# Fitting an antibody to the side of a four-helix bundle

A helical surface that mixes lysines with aromatic and aliphatic side chains poses a double problem. A binder has to cover the nonpolar patches while leaving each nearby charge either solvated or paired. The target here was a four-helix bundle protein from the Bacteroidota/Chlorobiota group, and the binder was an antibody Fv. All structures and effects on binding described here were predicted by computation rather than measured.

Target sequence: MHKVENLKIWTKSIALTKAVYLLIASLPKDEKFGLTSQIKRSAVSIPSNIAEGAGRNSNKEFKHFLSIANGSNYELHTQLLLLIELNLIHEEKVQPIIEQCIEIQKMNYVFQQKL

Starting Fv: VH: EVQLVESGGGLVQPGGSLRLSCAASGFSFNNALINWVRQAPGKGLEWVGEILSIDDDDTTHYAESVKGRFTISRDDSKNSLYLQMNSLKTEDTAVYYCARQDDFLDIDPDGFGALDPWGQGTTVTVSS VL: DIVMTQTPLSLSVTPGQPASISCKSSQSLRLRFSSDFLNWVLQKPGQSPQRLIYEASNRASGVPDRFSGSGSGTDFTLKISRVEAEDVGVYYCMQAFSLPTFGQGTKLEIK

Computed backbone of the complex, before any changes:
């Protein structure tokens, strides 16, 4: 049984989500149903699935939700790379957030290996 | 400053038991990943086991060579870990180290997966 | 268990000359899009082990820049560009992709 507030991967995923929202708010304009909408969904899904896993009664279920959260993290990572490739946001602004994704990807993997 | 100190080593006969201690300062074993690593005389490093402690839930894993004989436990009131070694064999003769493994619980993620710090080690000799 | 194989097991080097140590793993240590979970550890004579390189190529704090790590997946290399007397000791690679395992160690001596 895990208290989510004691999990660094959850705390860092909340911070990642905030950074993503601030990043995409800097766009000159965007489409609500396009890449911006998909980025928001992917970002929110990470801490949401970590929290749901922590609320379950078995390590096997927790590991499952951690894997879903990391799947969303890899999706977000790809979408952030698309911001650079489509010249929507300069690499200097996006790269620090990609580093946050990578950090959480590593933490999530190691945590899963211990459950 | 983060520090680990091992104690409790000594001479013991085959079939005997010994309990090693690992005391931490500068961090709590709650929400930490700690490993026991040993080194037989003139030999390389060999992983022995680990404990991951989250919110009073402890998850342990052991090397096959010690499984069923060694047990890692924790005492939060003393900020200490223990390695209980039972049914000791001459092959268990080694210097025993505890080391913190950098993981998702570390404030500074530089060195992710690395073992830092290491204690100074405590010597266990198993002989007749 | 992931088997880590180091070569050479012993190395004698003239001061100021380069040294190179190979480490191969029985399976990939690379996490997708991330880094390789490969560490290098140095144990100087009479001392506890100390971290040297983490994530295959990053120097730990306080490690001189003459040490460099490279490689990915299953093949990794530690290089010392100019060996100094203080570099004597045993070098181990260690994987953290699963439950830790160590290579056999490479003893570095000064000739």
């Amino acid at each position: 049984m895990h208290k989510v507030e004691n999990l660094k991967i959850w705390t860092k995923s909340i911070a990642l989500t905030k950074a993503v929202y601030l990043l995409i708010a800097s766009l000159p304009k965007d489409e609500k149903f396009g890449l911006t909408s998909q980025i928001k969904r992917s970002a929110v899904s990470i801490p949401s699935n970590i929290a749901e896993g922590a609320g379950r009664n078995s390590n096997k279920e927790f590991k499952h939700f951690l894997s879903i959260a990391n799947g969303s993290n890899y999706e977000l990572h790809t979408q952030l790379l698309l911001l650079i490739e489509l010249n929507l946001i300069h690499e200097e602004k996006v790269q620090p957030i990609i580093e946050q994704c990578i950090e959480i990807q590593k933490m999530n993997y190691v945590f899963q290996q211990k459950l | 400053e983060v520090q680990l100190v091992e104690s409790g080593g000594g001479l013991v006969q085959p079939g005997g038991s010994l309990r090693l201690s690992c005391a931490a300062s500068g961090f709590s074993f709650n929400n930490a990943l700690i490993n026991w690593v040993r080194q037989a005389p003139g030999k390389g490093l060999e992983w022995v086991g680990e404990i991951l402690s989250i919110d009073d839930d402890d998850t342990t894993h052991y090397a096959e060579s010690v499984k069923g004989r060694f047990t890692i436990s924790r005492d939060d009131s003393k900020n200490s870990l223990y390695l209980q070694m039972n049914s000791l064999k001459t092959e268990d003769t080694a210097v025993y180290y505890c080391a913190r493994q950098d993981d998702f619980l570390d404030i500074d993620p530089d060195g992710f997966g690395a073992l830092d710090p290491w204690g100074q080690g405590t010597t266990v000799t198993v002989s007749s | 268990d992931i088997v880590m194989t180091q070569t050479p097991l012993s190395l004698s080097v003239t001061p100021g000359q380069p040294a190179s140590i190979s480490c191969k793993s029985s399976q990939s240590l690379r996490l997708r899009f991330s880094s390789d979970f490969l560490n290098w550890v140095l144990q100087k004579p009479g001392q506890s082990p100390q971290r040297l390189i983490y994530e295959a190529s990053n120097r730990a704090s306080g490690v001189p820049d003459r040490f460099s790590g490279s490689g990915s997946g299953t093949d990794f290399t530690l290089k010392i560009s100019r060996v100094e007397a203080e570099d004597v000791g045993v070098y181990y690679c260690m994987q953290a992709f699963s439950l830790p395992t160590f290579g056999q160690g490479t003893k570095l001596e000064i000739k």

Numbering runs sequentially along each chain, without an antibody scheme. Each design was made from the best so far, called the parent.

## 1. Heavy-chain D55S + light-chain F37L

Heavy-chain D55S + light-chain F37L was computed to be unfavorable. In CDR-H2, D55 had hydrogen-bonded to target N6, whereas serine bonded to the backbone of target K3. In CDR-L1, F37 had rested against target K106, Y109 and V110, but the smaller leucine only grazed K106 and V110. Light-chain hydrogen bonds to target Q105 and Y109 also disappeared. Either change could have been responsible, and the starting Fv remained the parent.

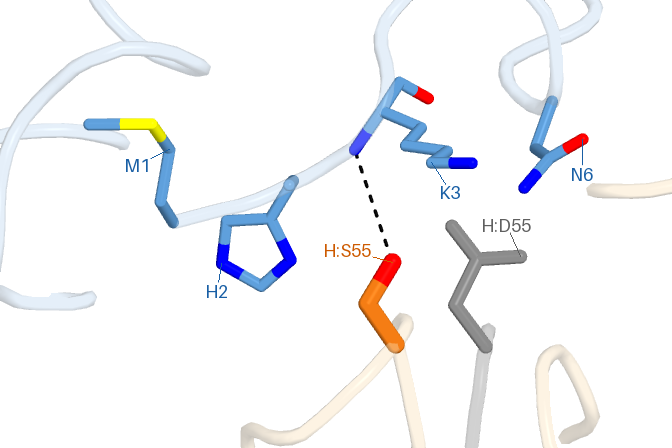
Heavy-chain D55S near target K3 and N6, with the old side chain gray, the new one orange and target residues blue. Only one of the repeated predictions is pictured each time, with dashes for its possible hydrogen bonds; only those that persist from model to model count as bonds in the text.

## 2. Light-chain F33R + S35T

With light-chain F33R + S35T, the modelled interaction got weaker. In CDR-L1, F33 had packed against target Y74 and H77, while S35 only brushed target K106. The variant could not be placed reliably, but trading an aromatic contact for a flexible cation seemed the likelier cost.

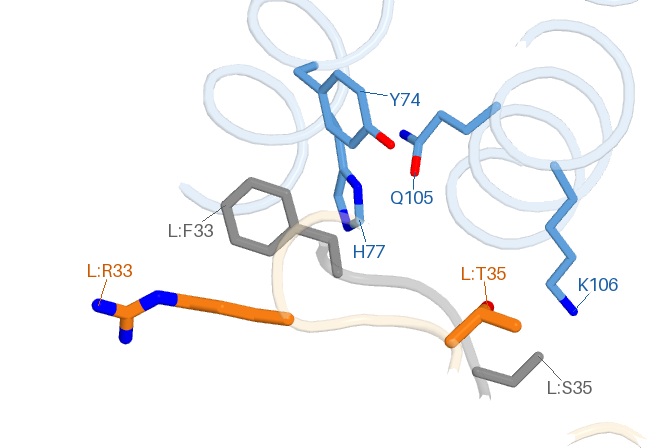
Light-chain F33R + S35T with target Y74, H77, Q105 and K106.

## 3. Heavy-chain F104M + light-chain E55Y

Heavy-chain F104M + light-chain E55Y made the Fv far less likely to bind, by the model. F104 in CDR-H3 had covered target M107 and F111, and E55 in CDR-L2 had formed a salt bridge with target K106. No dependable pose emerged. Methionine is nonpolar but lacks the ring, and tyrosine cannot balance a lysine's charge, so both may have contributed.

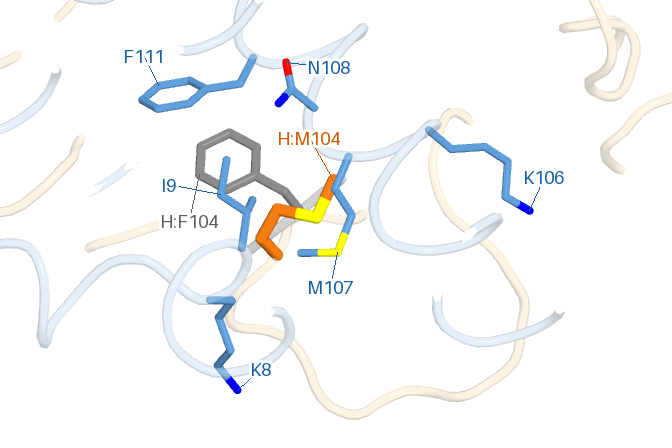
Heavy-chain F104M, overlaid on the parent's pose, near target M107 and F111.

## 4. Heavy-chain D55H + light-chain F97W

The modelled interaction got much weaker with heavy-chain D55H + light-chain F97W. In the parent, D55 bonded to target N6, while F97 in CDR-L3 lay against target Y109 and hydrogen-bonded to it through the backbone. Larger side chains may have fitted these spots poorly, though the new geometry was too uncertain to tell.

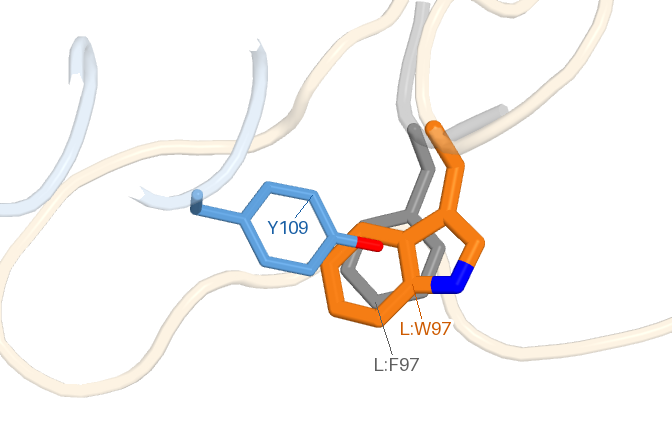
Light-chain F97W beside target Y109.

## 5. Heavy-chain F104Y + light-chain S34D

Heavy-chain F104Y + light-chain S34D came out as unfavorable in the computation. The tyrosine moved from target M107 and F111 to V110 and K114, and heavy-chain L105 took over at F111. S34 had bonded to target Q105 and touched K106, whereas aspartate lay against target I102, a poor companion for a carboxylate. Either rearrangement could explain the result.

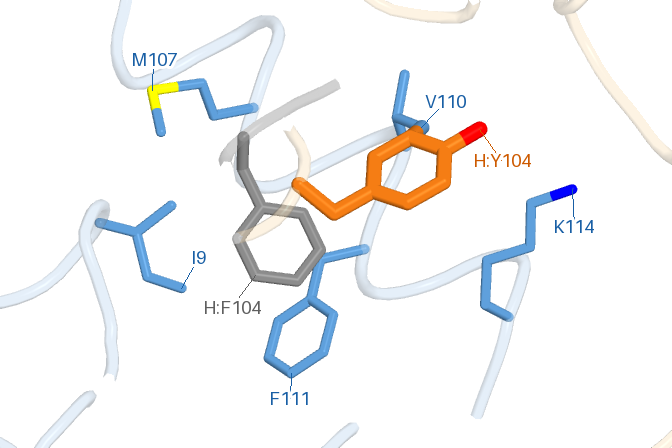
Heavy-chain F104Y among target M107, V110, F111 and K114.

## 6. Heavy-chain L33V + I107V

Heavy-chain L33V + I107V left the modelled interaction about the same, and was not kept. In CDR-H1, valine packed against target K114 as leucine had, and position 107 in CDR-H3 still only skimmed target K8. Elsewhere, new heavy-chain hydrogen bonds to target N59 and K114 may have offset lost packing against E103 and V110.

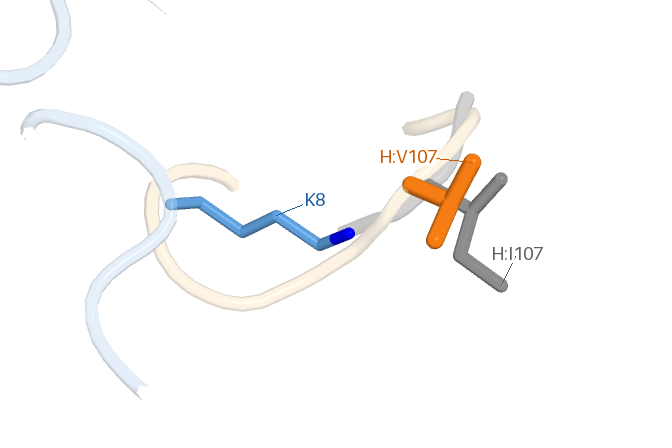
Heavy-chain I107V beside target K8.

## 7. Heavy-chain L33D + D55S

By the model, heavy-chain L33D + D55S was far less likely to bind. L33 had leaned on target K114 and D55 had bonded to target N6, but the variant had no trustworthy pose. An acid near a lysine can look attractive, yet much of lysine is hydrocarbon, and a carboxylate that misses the charged tip pays for desolvation with little return. That may have happened here, although D55S was an equally possible cause.

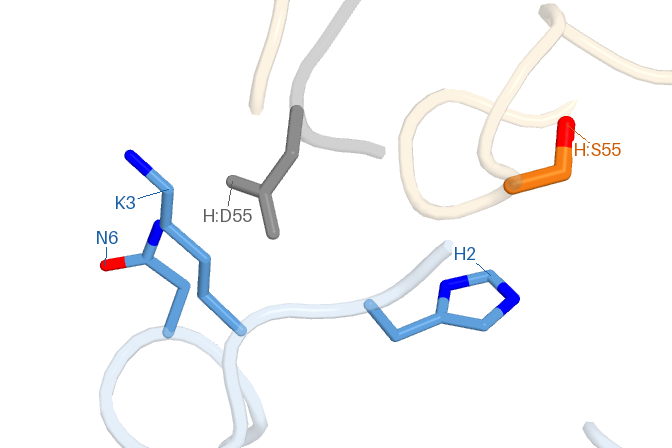
Heavy-chain D55S, laid onto the parent's pose, with target H2, K3 and N6.

## 8. Light-chain E55D + F97R

Light-chain E55D + F97R weakened the modelled interaction. E55 had paired with target K106 and F97 had covered target Y109; where their replacements sat was unresolved. Aspartate keeps the charge with less reach, and arginine gives up the aromatic ring, so either contact could have suffered.

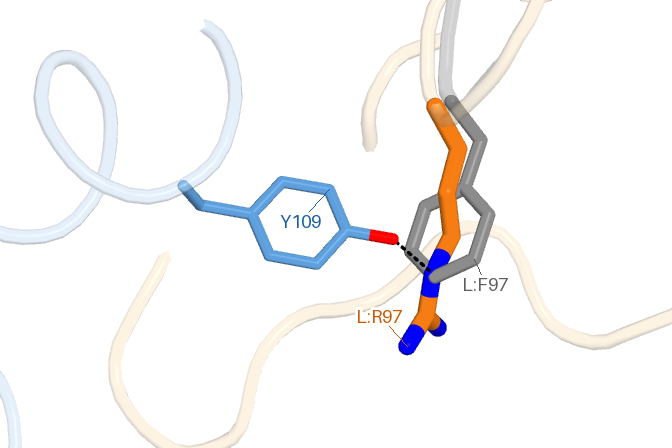
Light-chain F97R beside target Y109.

## 9. Heavy-chain F104G + light-chain L31E

Heavy-chain F104G + light-chain L31E was computed to be unfavorable. Glycine gave up the ring's packing against target M107 and F111 for glancing contacts, though heavy-chain L105 moved onto F111. In CDR-L1, L31 had touched target K106 and Y109; glutamate kept Y109 and bonded to target Y74, but made no salt bridge with K106. Contacts with target V110 and Q105 also lapsed elsewhere, so the losses probably outweighed the gains.

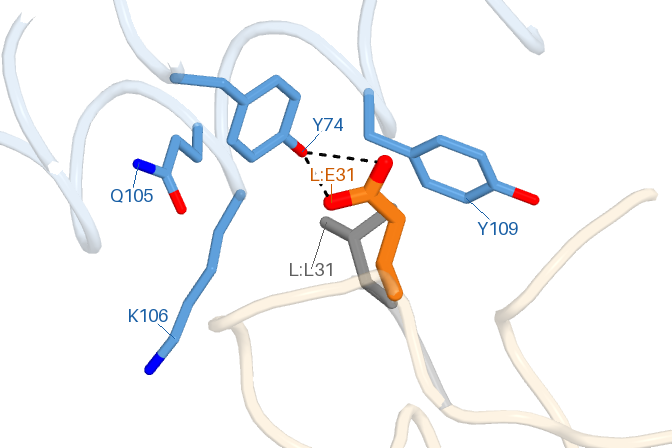
Light-chain L31E with target Y74, K106 and Y109.

## 10. Heavy-chain F104S + light-chain D36S

With heavy-chain F104S + light-chain D36S, binding was less likely, by the model. D36 in CDR-L1 had no persistent target contact, which pointed toward the loss of F104 from target M107 and F111. Without a reliable pose, however, an effect of D36 on loop shape could not be excluded.

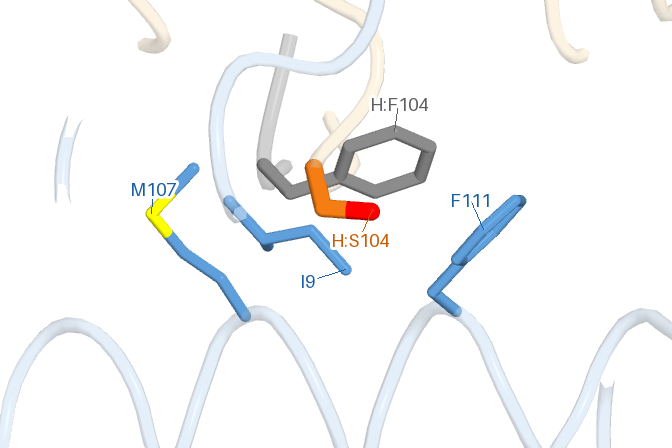
Heavy-chain F104S near target I9, M107 and F111.

## 11. Light-chain L31N + E55M

Light-chain L31N + E55M was computed to be strongly unfavorable. Both original residues had engaged target K106, E55 through its charge and L31 through packing that extended to target Y109. The variant's placement was uncertain, but it plausibly deprived that lysine of a counter-charge and nonpolar cover together.

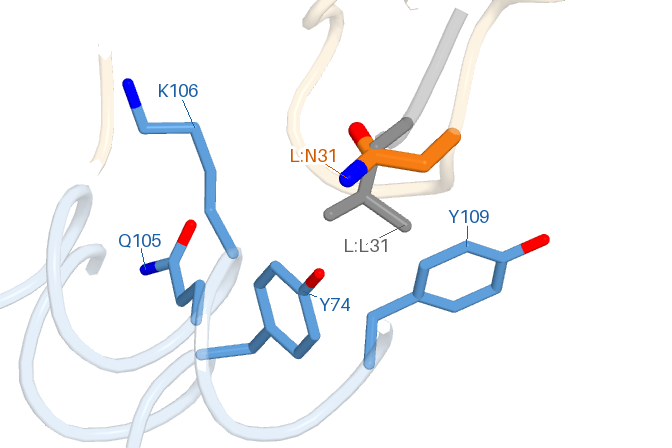
Light-chain L31N, superposed on the parent's pose, near target K106 and Y109.

## 12. Heavy-chain A114G + light-chain R32P

With heavy-chain A114G + light-chain R32P, the modelled interaction got stronger, and this design became the parent. R32 in CDR-L1 had scarcely reached target Y74, whereas proline packed against it. Position 114 in CDR-H3 made no lasting contact in either form. Proline may also have steadied the loop, and it removed a cation near a lysine-rich surface. Contacts with target E103, Q105 and V110 were lost elsewhere, so contacts alone explained the gain poorly.

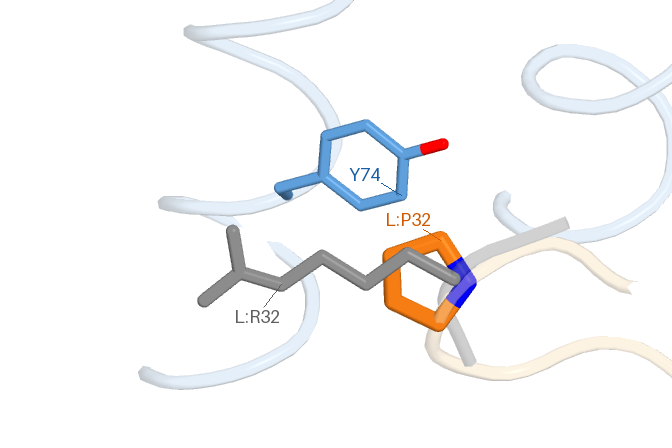
Light-chain R32P beside target Y74.

## 13. Heavy-chain G113L + light-chain F33Y

Heavy-chain G113L + light-chain F33Y was computed to be roughly neutral, and the parent stayed. Leucine in CDR-H3 reached target V110, which glycine had not, and tyrosine retained target Y74 and H77 while adding I102. The extra packing brought no clear predicted benefit.

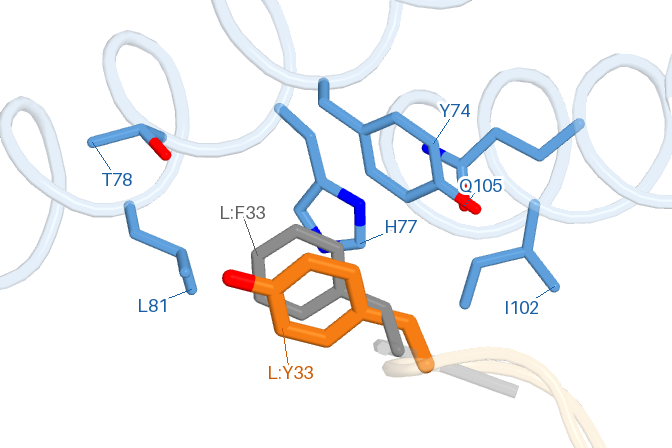
Light-chain F33Y with target Y74, H77 and I102.

## 14. Heavy-chain D103I + light-chain S34G

Heavy-chain D103I + light-chain S34G was computed to be favorable and was carried forward. D103 in CDR-H3 had lain against target V110, and isoleucine kept that contact with a better-matched, nonpolar surface. Glycine surrendered the contact of S34 with target K106, but light-chain S35 picked it up. Heavy-chain F112 regained target V110, and light-chain F37 regained target Y109. Better burial and a resettled CDR-L1 may both have helped.

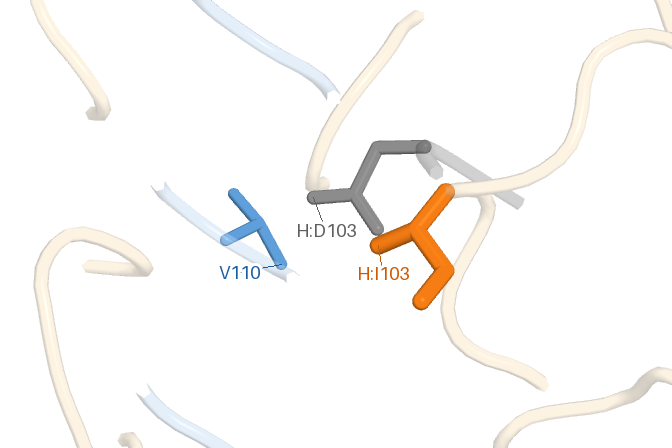
Heavy-chain D103I beside target V110.

## 15. Heavy-chain F104G + light-chain S35P

Heavy-chain F104G + light-chain S35P was more likely to bind, by the model, and became the parent. By this stage F104 no longer held a stable target contact, and glycine just brushed target K8 and M107. Removing the ring therefore probably cost less than in design 9. Proline packed against target K106 as serine had, perhaps while stiffening CDR-L1, but the two contributions could not be separated.

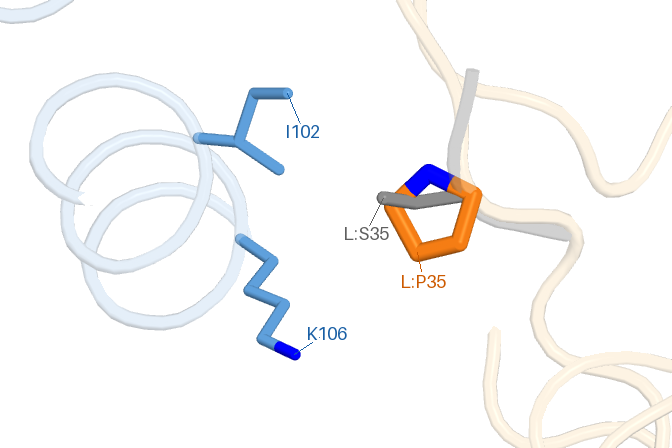
Light-chain S35P near target I102 and K106.

## 16. Heavy-chain D110E + light-chain F33Y

The modelled interaction was essentially unchanged by heavy-chain D110E + light-chain F33Y, so the parent was retained. Neither acid at position 110 in CDR-H3 engaged the target consistently, and tyrosine again added target I102 to Y74 and H77. Elsewhere the heavy chain gained contacts with target N59, K114 and L115 and eased a like-charge approach to E103, but lost its hydrogen bond to N6.

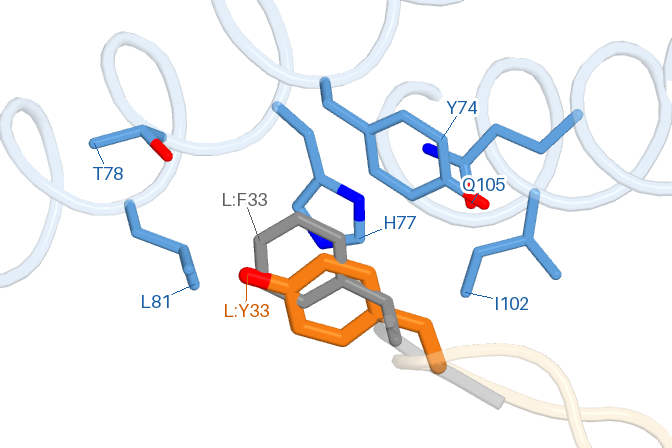
Light-chain F33Y among target Y74, H77, L81 and I102.

## The final design and what the target favored

Design 15 was the best overall, with a far stronger modelled interaction than the start and a confidently predicted interface. It carried heavy-chain D103I + F104G + A114G and light-chain R32P + S34G + S35P.

Final Fv: VH: EVQLVESGGGLVQPGGSLRLSCAASGFSFNNALINWVRQAPGKGLEWVGEILSIDDDDTTHYAESVKGRFTISRDDSKNSLYLQMNSLKTEDTAVYYCARQDIGLDIDPDGFGGLDPWGQGTTVTVSS VL: DIVMTQTPLSLSVTPGQPASISCKSSQSLRLPFGPDFLNWVLQKPGQSPQRLIYEASNRASGVPDRFSGSGSGTDFTLKISRVEAEDVGVYYCMQAFSLPTFGQGTKLEIK

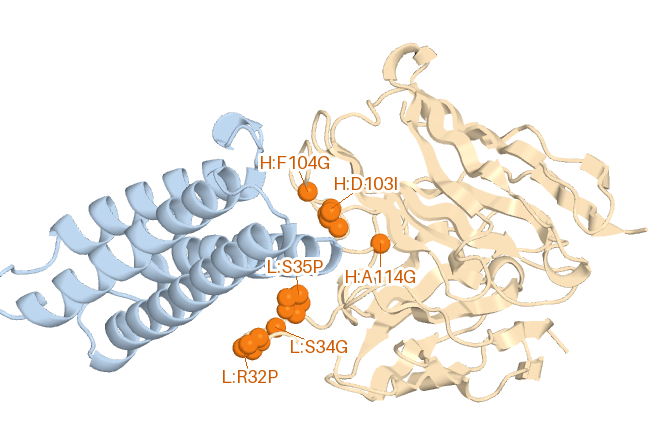
The whole final complex, with the target pale blue, the binder pale orange and side chains that differ from the start as orange spheres.

Since changes always came in pairs, preferences at single positions remained inferences. The predictions favored nonpolar cover over target K106, M107, Y109 and V110, supplied by light-chain L31, P35, F37 and F97 and heavy-chain I103 and F112. Around target Y74 and H77, they favored light-chain P32 followed by phenylalanine or tyrosine. Heavy-chain L52 and I54, never varied, covered target F111.

Acids were favored where they had a definite partner: light-chain E55 with target K106, and heavy-chain D55 with target N6. Heavy-chain E50 and D108 paired with target K114 and K12, respectively, but went untested.

The predictions argued against putting polar or charged residues at light-chain L31, F33 or F97 or heavy-chain L33, resizing light-chain F37 or F97, or replacing the acid at position 55 of either chain. They favored proline and glycine at light-chain positions 32, 34 and 35 in the arrangement found here, and accepted the loss of heavy-chain F104 only in a parent where its ring had already disengaged from the target.